Researcher: The target is the bacterial enzyme 6-carboxy-5,6,7,8-tetrahydropterin synthase, with this sequence: MYYVRKRLEISAAHQLELSYPSKCTNLHGHNWIITVECRARELNADGMVVDFTKIKELVMDRLDHAVINDVIDCNPTAENIARWIVDTVPNCWRCEVQESEGNVAIYEKD

The starting design is an 84-residue minibinder: RSLAEDPNDTPEDVREKFRRRAAFRRKVMRYIRKMGRKYAAENPGDKEELYDAYVKESADSFKKFFENYRARLRRYLAEERRRQ

A model of the two together, with the target as the first chain:
């Protein structure tokens, strides 16, 4: 099994819908740290699991300097952002999304 | 990289981060105004008052996020000037 990992750092805003009063229901921004993990049993014709440039294109180019609510169709919690990334990136099986220091969400696909 | 300060940044790297932060602020304000119009349309009351309150509250939430970057940029440029 071959594995690749790409760490991305983005600045993005999001607004959450919550069932209770919270500052998170106002639009606010974070410096996010995102770790994208991909795997394959066999490499492609170019000897890669996935092109790191493709990960940048699909994730960083769409989320960095953006309002995430305009990119993702669901309530943009760190958990849902992680899931969206796993569903979007080829051969991706796990994503970690750090919203702020000490606050990390992880989505892992079996 | 994010808009955070990096000690390896050249002066041009710092200027580019400032430009990107300004562009991001414009995107944020465009989104806030869009949501303010939606809020005013969906709720009873004076539409101008609803819009203005929404926009002010949302913009105030971002004030600290944008201010921290400017302070760091000014310190970096002041140090760069001392080295020349």
């Amino acid at each position: 099994m071959y594995y690749v990992r790409k760490r991305l750092e983005i600045s993005a805003a999001h607004q959450l819908e919550l069932s209770y009063p919270s500052k998170c229901t106002n639009l606010h921004g974070h410096n996010w740290i995102i770790t994208v993990e991909c795997r394959a049993r066999e490499l492609n014709a170019d000897g890669m699991v996935v092109d790191f440039t493709k990960i940048k294109e699909l994730v960083m180019d769409r989320l960095d300097h953006a309002v995430i609510n305009d990119v993702i169709d669901c309530n943009p919690t760190a958990e849902n952002i992680a899931r969206w990334i796993v569903d979007t990136v080829p051969n991706c099986w796990r994503c970690e999304v750090q919203e702020s220091e000490g606050n990390v969400a992880i989505y892992e696909k079996d | 990289r994010s808009l955070a300060e990096d000690p390896n940044d050249t002066p041009e790297d710092v200027r580019e981060k400032f430009r990107r932060r300004a562009a991001f602020r414009r995107k944020v304000m465009r989104y806030i105004r869009k949501m303010g119009r939606k809020y005013a349309a969906e709720n009873p009351g004076d539409k101008e008052e609803l819009y203005d309150a929404y926009v002010k509250e949302s913009a105030d939430s971002f004030k600290k996020f944008f201010e921290n970057y400017r302070a760091r940029l000014r310190r970096y440029l002041a140090e760069e000037r001392r080295r020349q």

How does it sit on the target?

Modeller: It binds in the model through two helices and its opening loop. On the first helix, Phe24 lies against target Ser11, Ala12, Ala13, His65 and Ala66, Tyr31 hydrogen-bonds to target Gln15, and Lys34 forms a salt bridge with target Asp70. On the second, Phe62 and Phe65 cover the target's stretch from Leu27 to His30. All structures here, and the effect of every change, come from computed predictions rather than measurements.

Researcher: Taking that as the working design, does Phe24Tyr enhance affinity?

Modeller: No, predicted affinity is diminished. The phenylalanine ring fits among small side chains and target His65, whereas the tyrosine mutant cannot be placed reliably. The added hydroxyl may lack room or a hydrogen-bonding partner there. Phe24 stays.

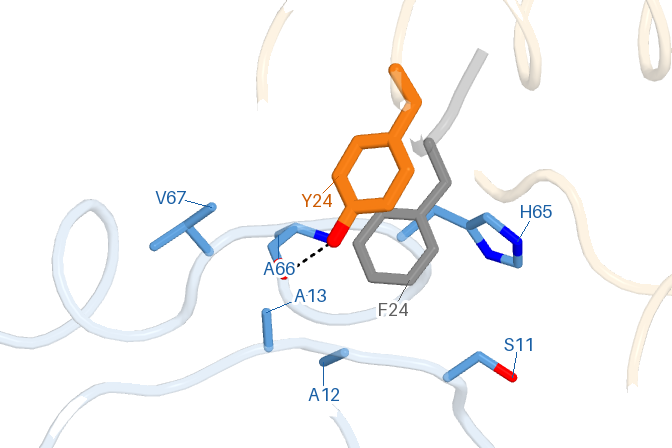
Phe24Tyr, with the old side chain in gray, the new one in orange, and target residues including Ser11, Ala13 and His65 in blue. Each close-up shows one of several predicted models, with close polar atoms joined by dashes; the discussion ignores those that don't recur across predictions.

Researcher: How would you characterise the effect of Phe24Lys+Lys34Asn?

Modeller: Unfavourable: predicted binding suffers. The first helix gives up both its aromatic packing at position 24 and the charge that pairs with target Asp70, and no dependable pose emerges. Burying a lysine could be costly, but either change may be responsible.

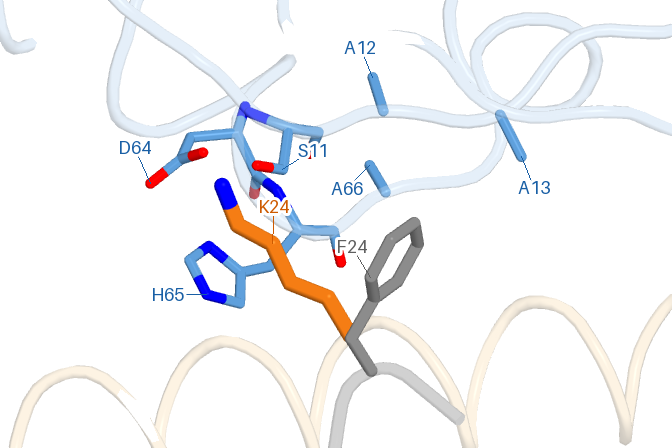
Phe24Lys, laid onto the earlier pose, near target Ser11 to Ala13 and Asp64 to Ala66.

Researcher: Should Phe62Ile+Phe65Ile be considered a gain-of-binding mutant?

Modeller: No, it is predicted to be neutral. Phe62 touches target Ala13, Leu27, His28 and Gly29, while Ile62 reaches only His28. Ile65 keeps target Gly29 and His30 and adds Ser11. The binder also shifts: its Met35 meets target Gln15 and its Tyr54 meets target Asn26 and Leu27, while its Arg20 and Phe24 lose some packing. Gains and losses may cancel, and the working design stands.

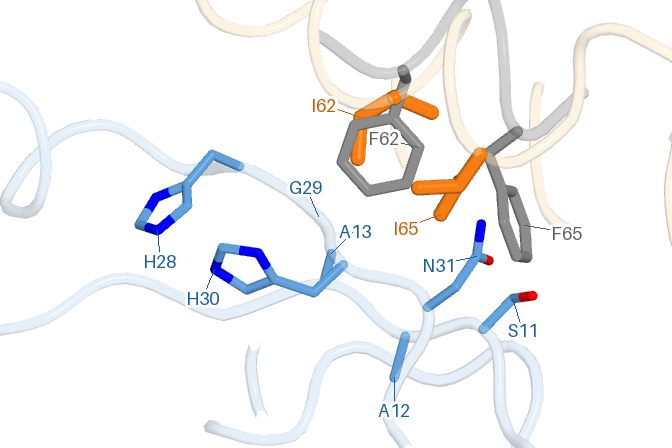
Phe62Ile+Phe65Ile near target Ala13 and His28 to His30, with the old binder laid onto the new pose.

Researcher: Does Tyr69Asn show enhanced affinity over the working design?

Modeller: No, computed affinity is comparable. Neither residue at this second-helix position holds a lasting contact with the target. Elsewhere, binder Arg21 settles against target His65 as binder Lys27 loses its hydrogen bond to that residue's backbone. This mutant is set aside.

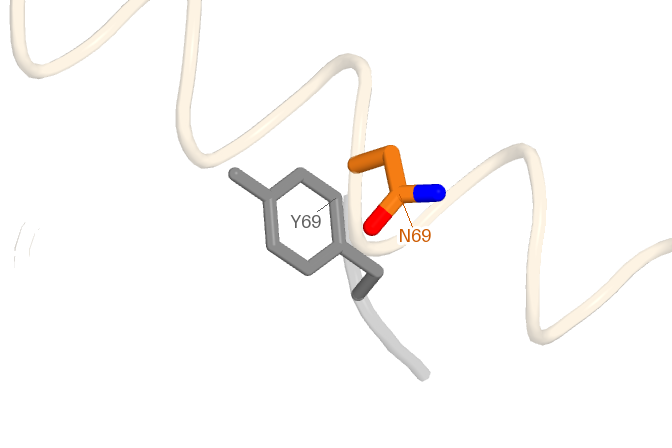
Tyr69Asn, with no target residue near enough to draw.

Researcher: What does Phe62Met do to binding?

Modeller: It is strongly favourable: predicted binding improves greatly. Methionine keeps the ring's contacts with target Ala13, Leu27, His28 and Gly29, and binder Glu57 now lies against target Asn26 and hydrogen-bonds to it. A flexible, unbranched hydrophobic chain plausibly follows this surface better than a rigid ring or a shorter, branched isoleucine. Met62 enters the working design.

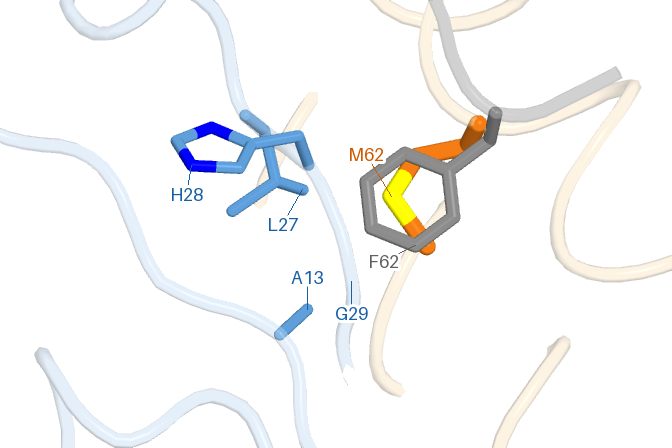
Phe62Met beside target Ala13, Leu27, His28 and Gly29.

Researcher: Does Glu5Asp count as a gain of binding?

Modeller: No, the modelled effect is neutral. Glu5, in the binder's opening loop, only grazes target Glu9, and the shorter aspartate has no consistent partner. Binder Glu57 also lets go of target Asn26, which suggests that contact is dispensable. Glu5 stays.

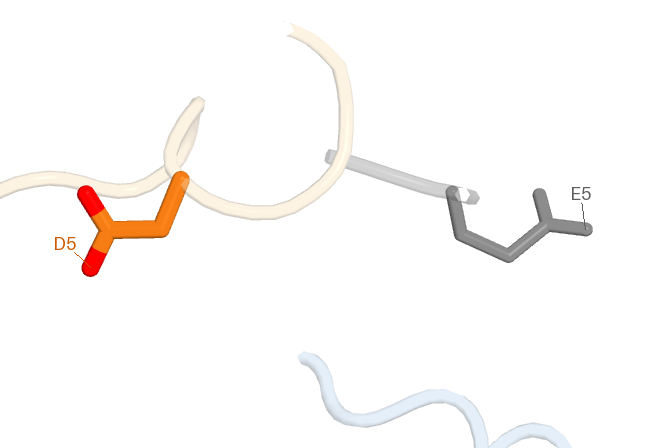
Glu5Asp, with the old binder laid onto the new pose and no target residue close enough to show.

Researcher: Is affinity enhanced by Ile32Glu+Ser58Pro?

Modeller: No, it is predicted to be sharply diminished. Binder Ile32 rests on target Leu27, which binder Ser58 also brushes, and the mutant has no trustworthy pose. Glutamate would put a charge against that leucine, while proline could distort the second helix because it cannot donate a backbone hydrogen bond. Either could do the damage.

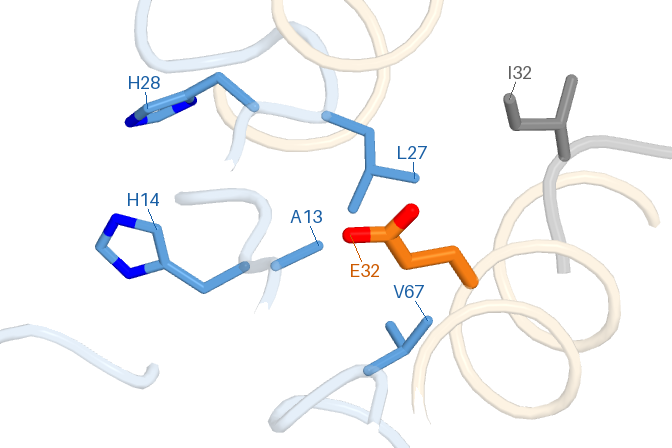
Ile32Glu, laid onto the earlier pose, near target Ala13, Leu27 and Val67.

Researcher: Characterise the effect of Val28Tyr+Lys34Tyr.

Modeller: Very unfavourable: computed binding suffers badly. Binder Val28 lightly touches target Leu27 and Val67, and a tyrosine may be too bulky for that space. Tyrosine at position 34 also removes the charge facing target Asp70. With no reliable placement for the mutant, both explanations are tentative.

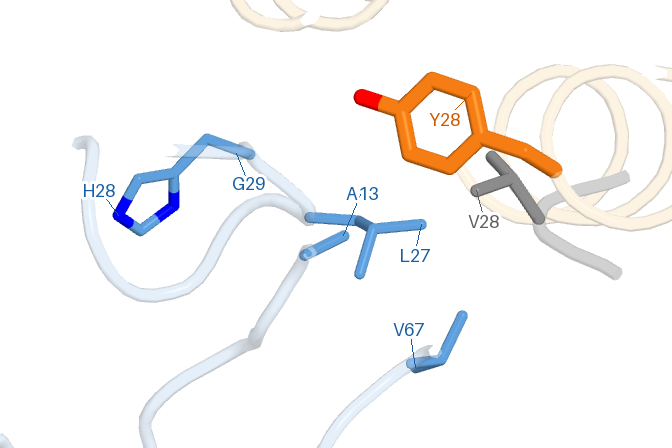
Val28Tyr with target Ala13, Leu27, His28, Gly29 and Val67.

Researcher: Is Glu5Arg+Glu57Leu a gain-of-binding mutant?

Modeller: No, expected binding is about level. Arg5 finds no steady partner, and Leu57 trades the hydrogen bond to target Asn26 for a glancing touch. That bond again looks inessential. Neither change is kept.

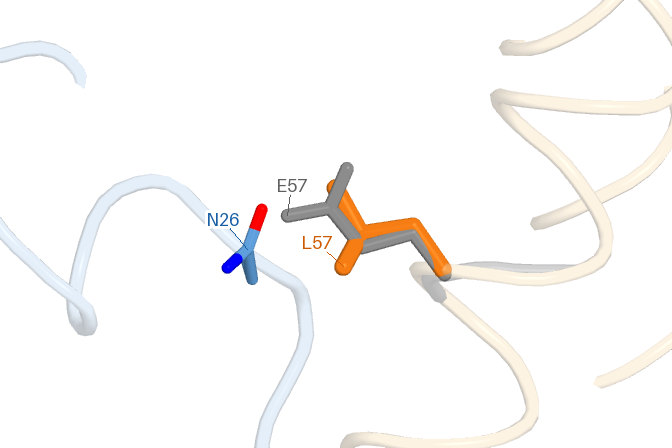
Glu57Leu beside target Asn26.

Researcher: Does Glu5Trp enhance affinity?

Modeller: No, predicted affinity is comparable. The faint contact with target Glu9 goes, and the large ring makes no lasting replacement. Acidic, basic and aromatic residues all seem tolerated at binder position 5, probably because it lies at the margin of the interface. The working design is unchanged.

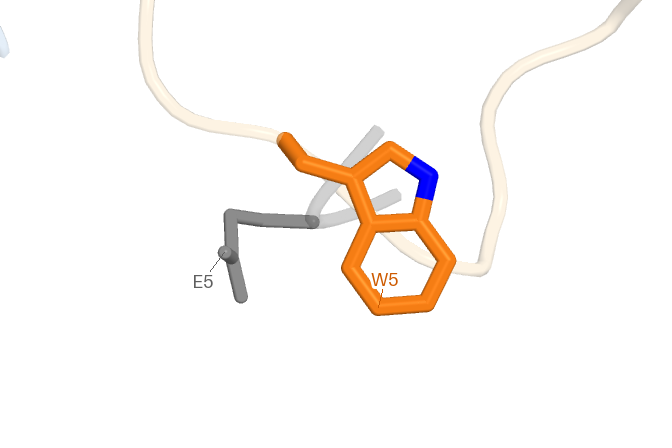
Glu5Trp, with the old binder laid onto the new pose and no target residue within drawing range.

Researcher: How does Glu57Trp+Phe65Asp affect binding?

Modeller: Very unfavourably: modelled binding drops steeply. Binder Glu57 meets target Asn26 and binder Phe65 covers target Gly29 and His30, but the mutant settles into no convincing pose. Isoleucine is tolerated at position 65 in the earlier pair, so a short, charged aspartate may fail to supply the nonpolar cover needed. The bulky tryptophan could also contribute.

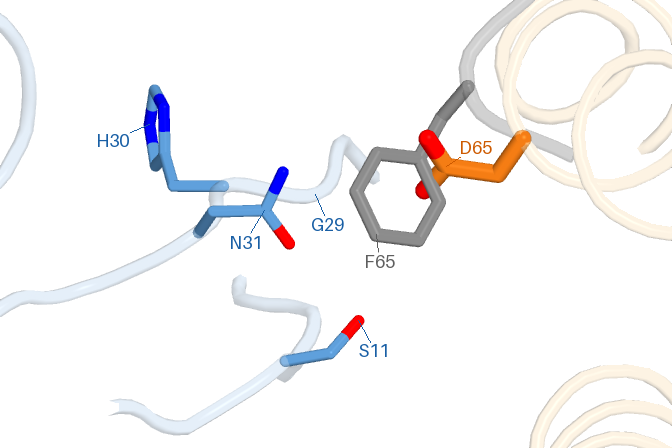
Phe65Asp with target Ser11, Gly29, His30 and Asn31.

Researcher: Should Arg21Leu+Tyr69Asn be considered a gain of binding?

Modeller: Yes, a large predicted gain. In the current working design, binder Tyr69 hydrogen-bonds to target His65. The smaller asparagine bonds to target Asn31 instead, and binder Arg72 gains a salt bridge with target Glu9. On the first helix, Leu21 only skims target His65, as the arginine does. The new polar contacts with the target's strands may explain the gain, but Tyr69Asn alone is neutral in the starting design, so Leu21 or the presence of Met62 may matter too. Both changes go forward.

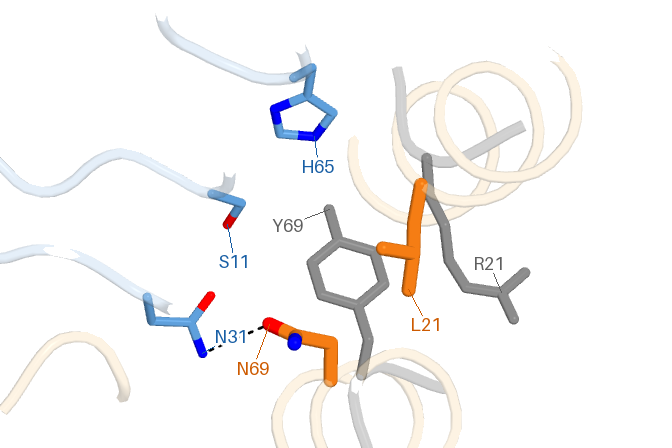
Arg21Leu+Tyr69Asn with target Ser11, Asn31 and His65.

Researcher: Does Phe24Gln show enhanced affinity over that design?

Modeller: No, predicted affinity is greatly diminished. Glutamine hydrogen-bonds to the backbone of target Ser11 and still touches target His65, but loses the ring's packing against target Ala12 and Ala66. Binder Glu57 also stops packing against target Asn26. A polar bond seems a poor exchange for a fitted hydrophobic ring, so Phe24 stays.

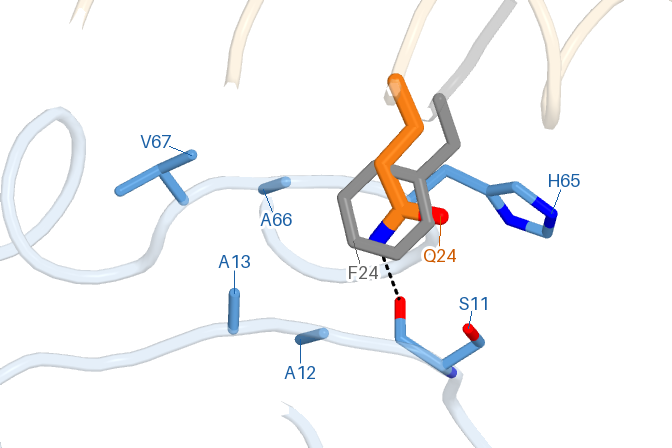
Phe24Gln among target Ser11 to Ala13 and His65 to Val67.

Researcher: What is the effect of Ser58Asn+Glu80Val?

Modeller: Favourable: computed binding improves. Ser58 hardly reaches target Leu27, whereas the longer asparagine hydrogen-bonds to its backbone and rests against target Asn26. Position 80, farther along the second helix, has no stable target contact either way. That points to Asn58, though the pair does not isolate it. Both changes are kept.

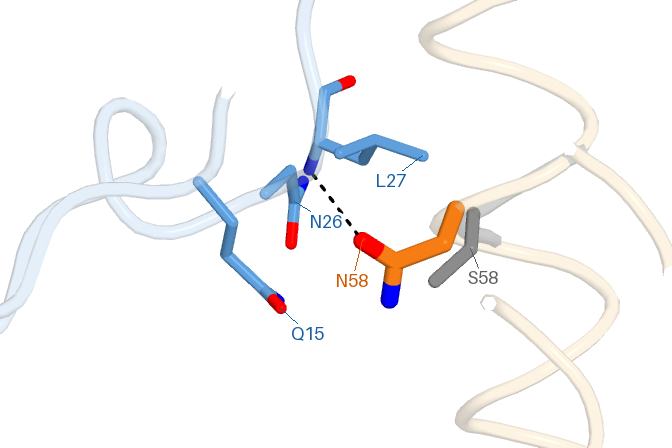
Ser58Asn with target Gln15, Asn26 and Leu27.

Researcher: Is Arg20Gly+Lys34Arg a gain-of-binding mutant?

Modeller: Yes, it is predicted to gain binding. Arg34 preserves the salt bridge with target Asp70. Arg20 grazes target Asp64 and His65, Gly20 grazes only the latter, and the backbone of binder Arg1 gains a hydrogen bond to that histidine. Arginine's broad charged group may suit the aspartate, or glycine may leave room for the opening loop. Both changes join the working design, with the credit unresolved.

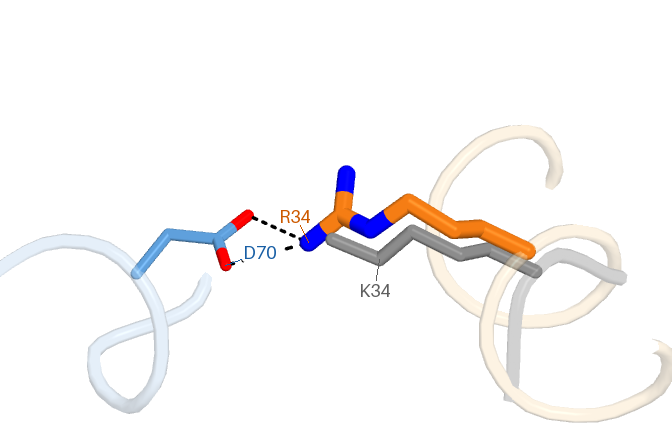
Lys34Arg beside target Asp70.

Researcher: Does Ser2Asn+Ser61Arg enhance affinity?

Modeller: No, expected affinity is diminished. In the opening loop, Asn2 replaces faint contacts with a hydrogen bond to the backbone of target Glu9 and packing against target Met60. On the second helix, Arg61 leans on target Asn26 but loses serine's bond to the backbone of target Leu27. Binder Gly20 gains a backbone bond to target His65, while binder Arg1 and Leu3 lose their contacts there and binder Tyr54 loses its bond to target Gln15. The losses apparently outweigh the gains, and neither change is kept.

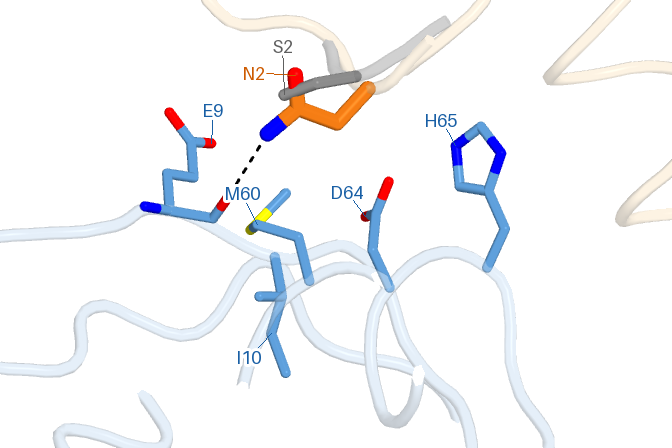
Ser2Asn with target Glu9, Ile10, Met60, Asp64 and His65.

Researcher: Which design comes out best overall?

Modeller: The one carrying Arg20Gly+Arg21Leu+Lys34Arg+Ser58Asn+Phe62Met+Tyr69Asn+Glu80Val. Its interface is modelled with confidence, and it is predicted to bind far better than the start. Its sequence is: RSLAEDPNDTPEDVREKFRGLAAFRRKVMRYIRRMGRKYAAENPGDKEELYDAYVKENADSMKKFFENNRARLRRYLAEVRRRQ

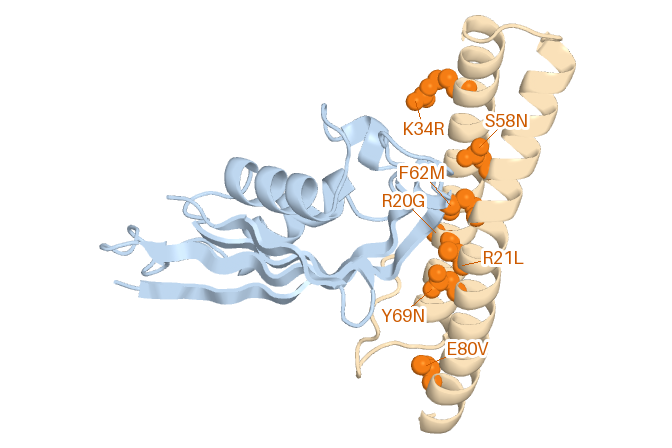
The whole final complex, with the target in pale blue, the binder in pale orange and side chains that differ from the start as orange spheres.

Researcher: What does this target want from a binder?

Modeller: The predictions favour a hydrophobic centre. That means phenylalanine at binder position 24 against target Ser11, Ala12, His65 and Ala66, methionine at 62 against target Ala13 and Leu27 to Gly29, and a nonpolar side chain at 65 over target Gly29 and His30. Binder Tyr31 and Ile32 add cover for target Leu27.

Around that centre, they favour polar groups with partners in reach: a positive charge at binder position 34 for target Asp70, asparagine at 58 and serine at 61 for the backbone of target Leu27, and asparagine at 69 for target Asn31. These preferences rest largely on paired changes, so they are less certain. Binder Tyr31 and Tyr54 hydrogen-bond to target Gln15, though no mutant tests them, while position 5 seems to matter little.

The predictions argue against tyrosine or glutamine at binder position 24. With the same caution about pairs, they also disfavour charge at 24, 32 or 65, bulk at 28 or 61, proline at 58, and losing the positive charge at 34.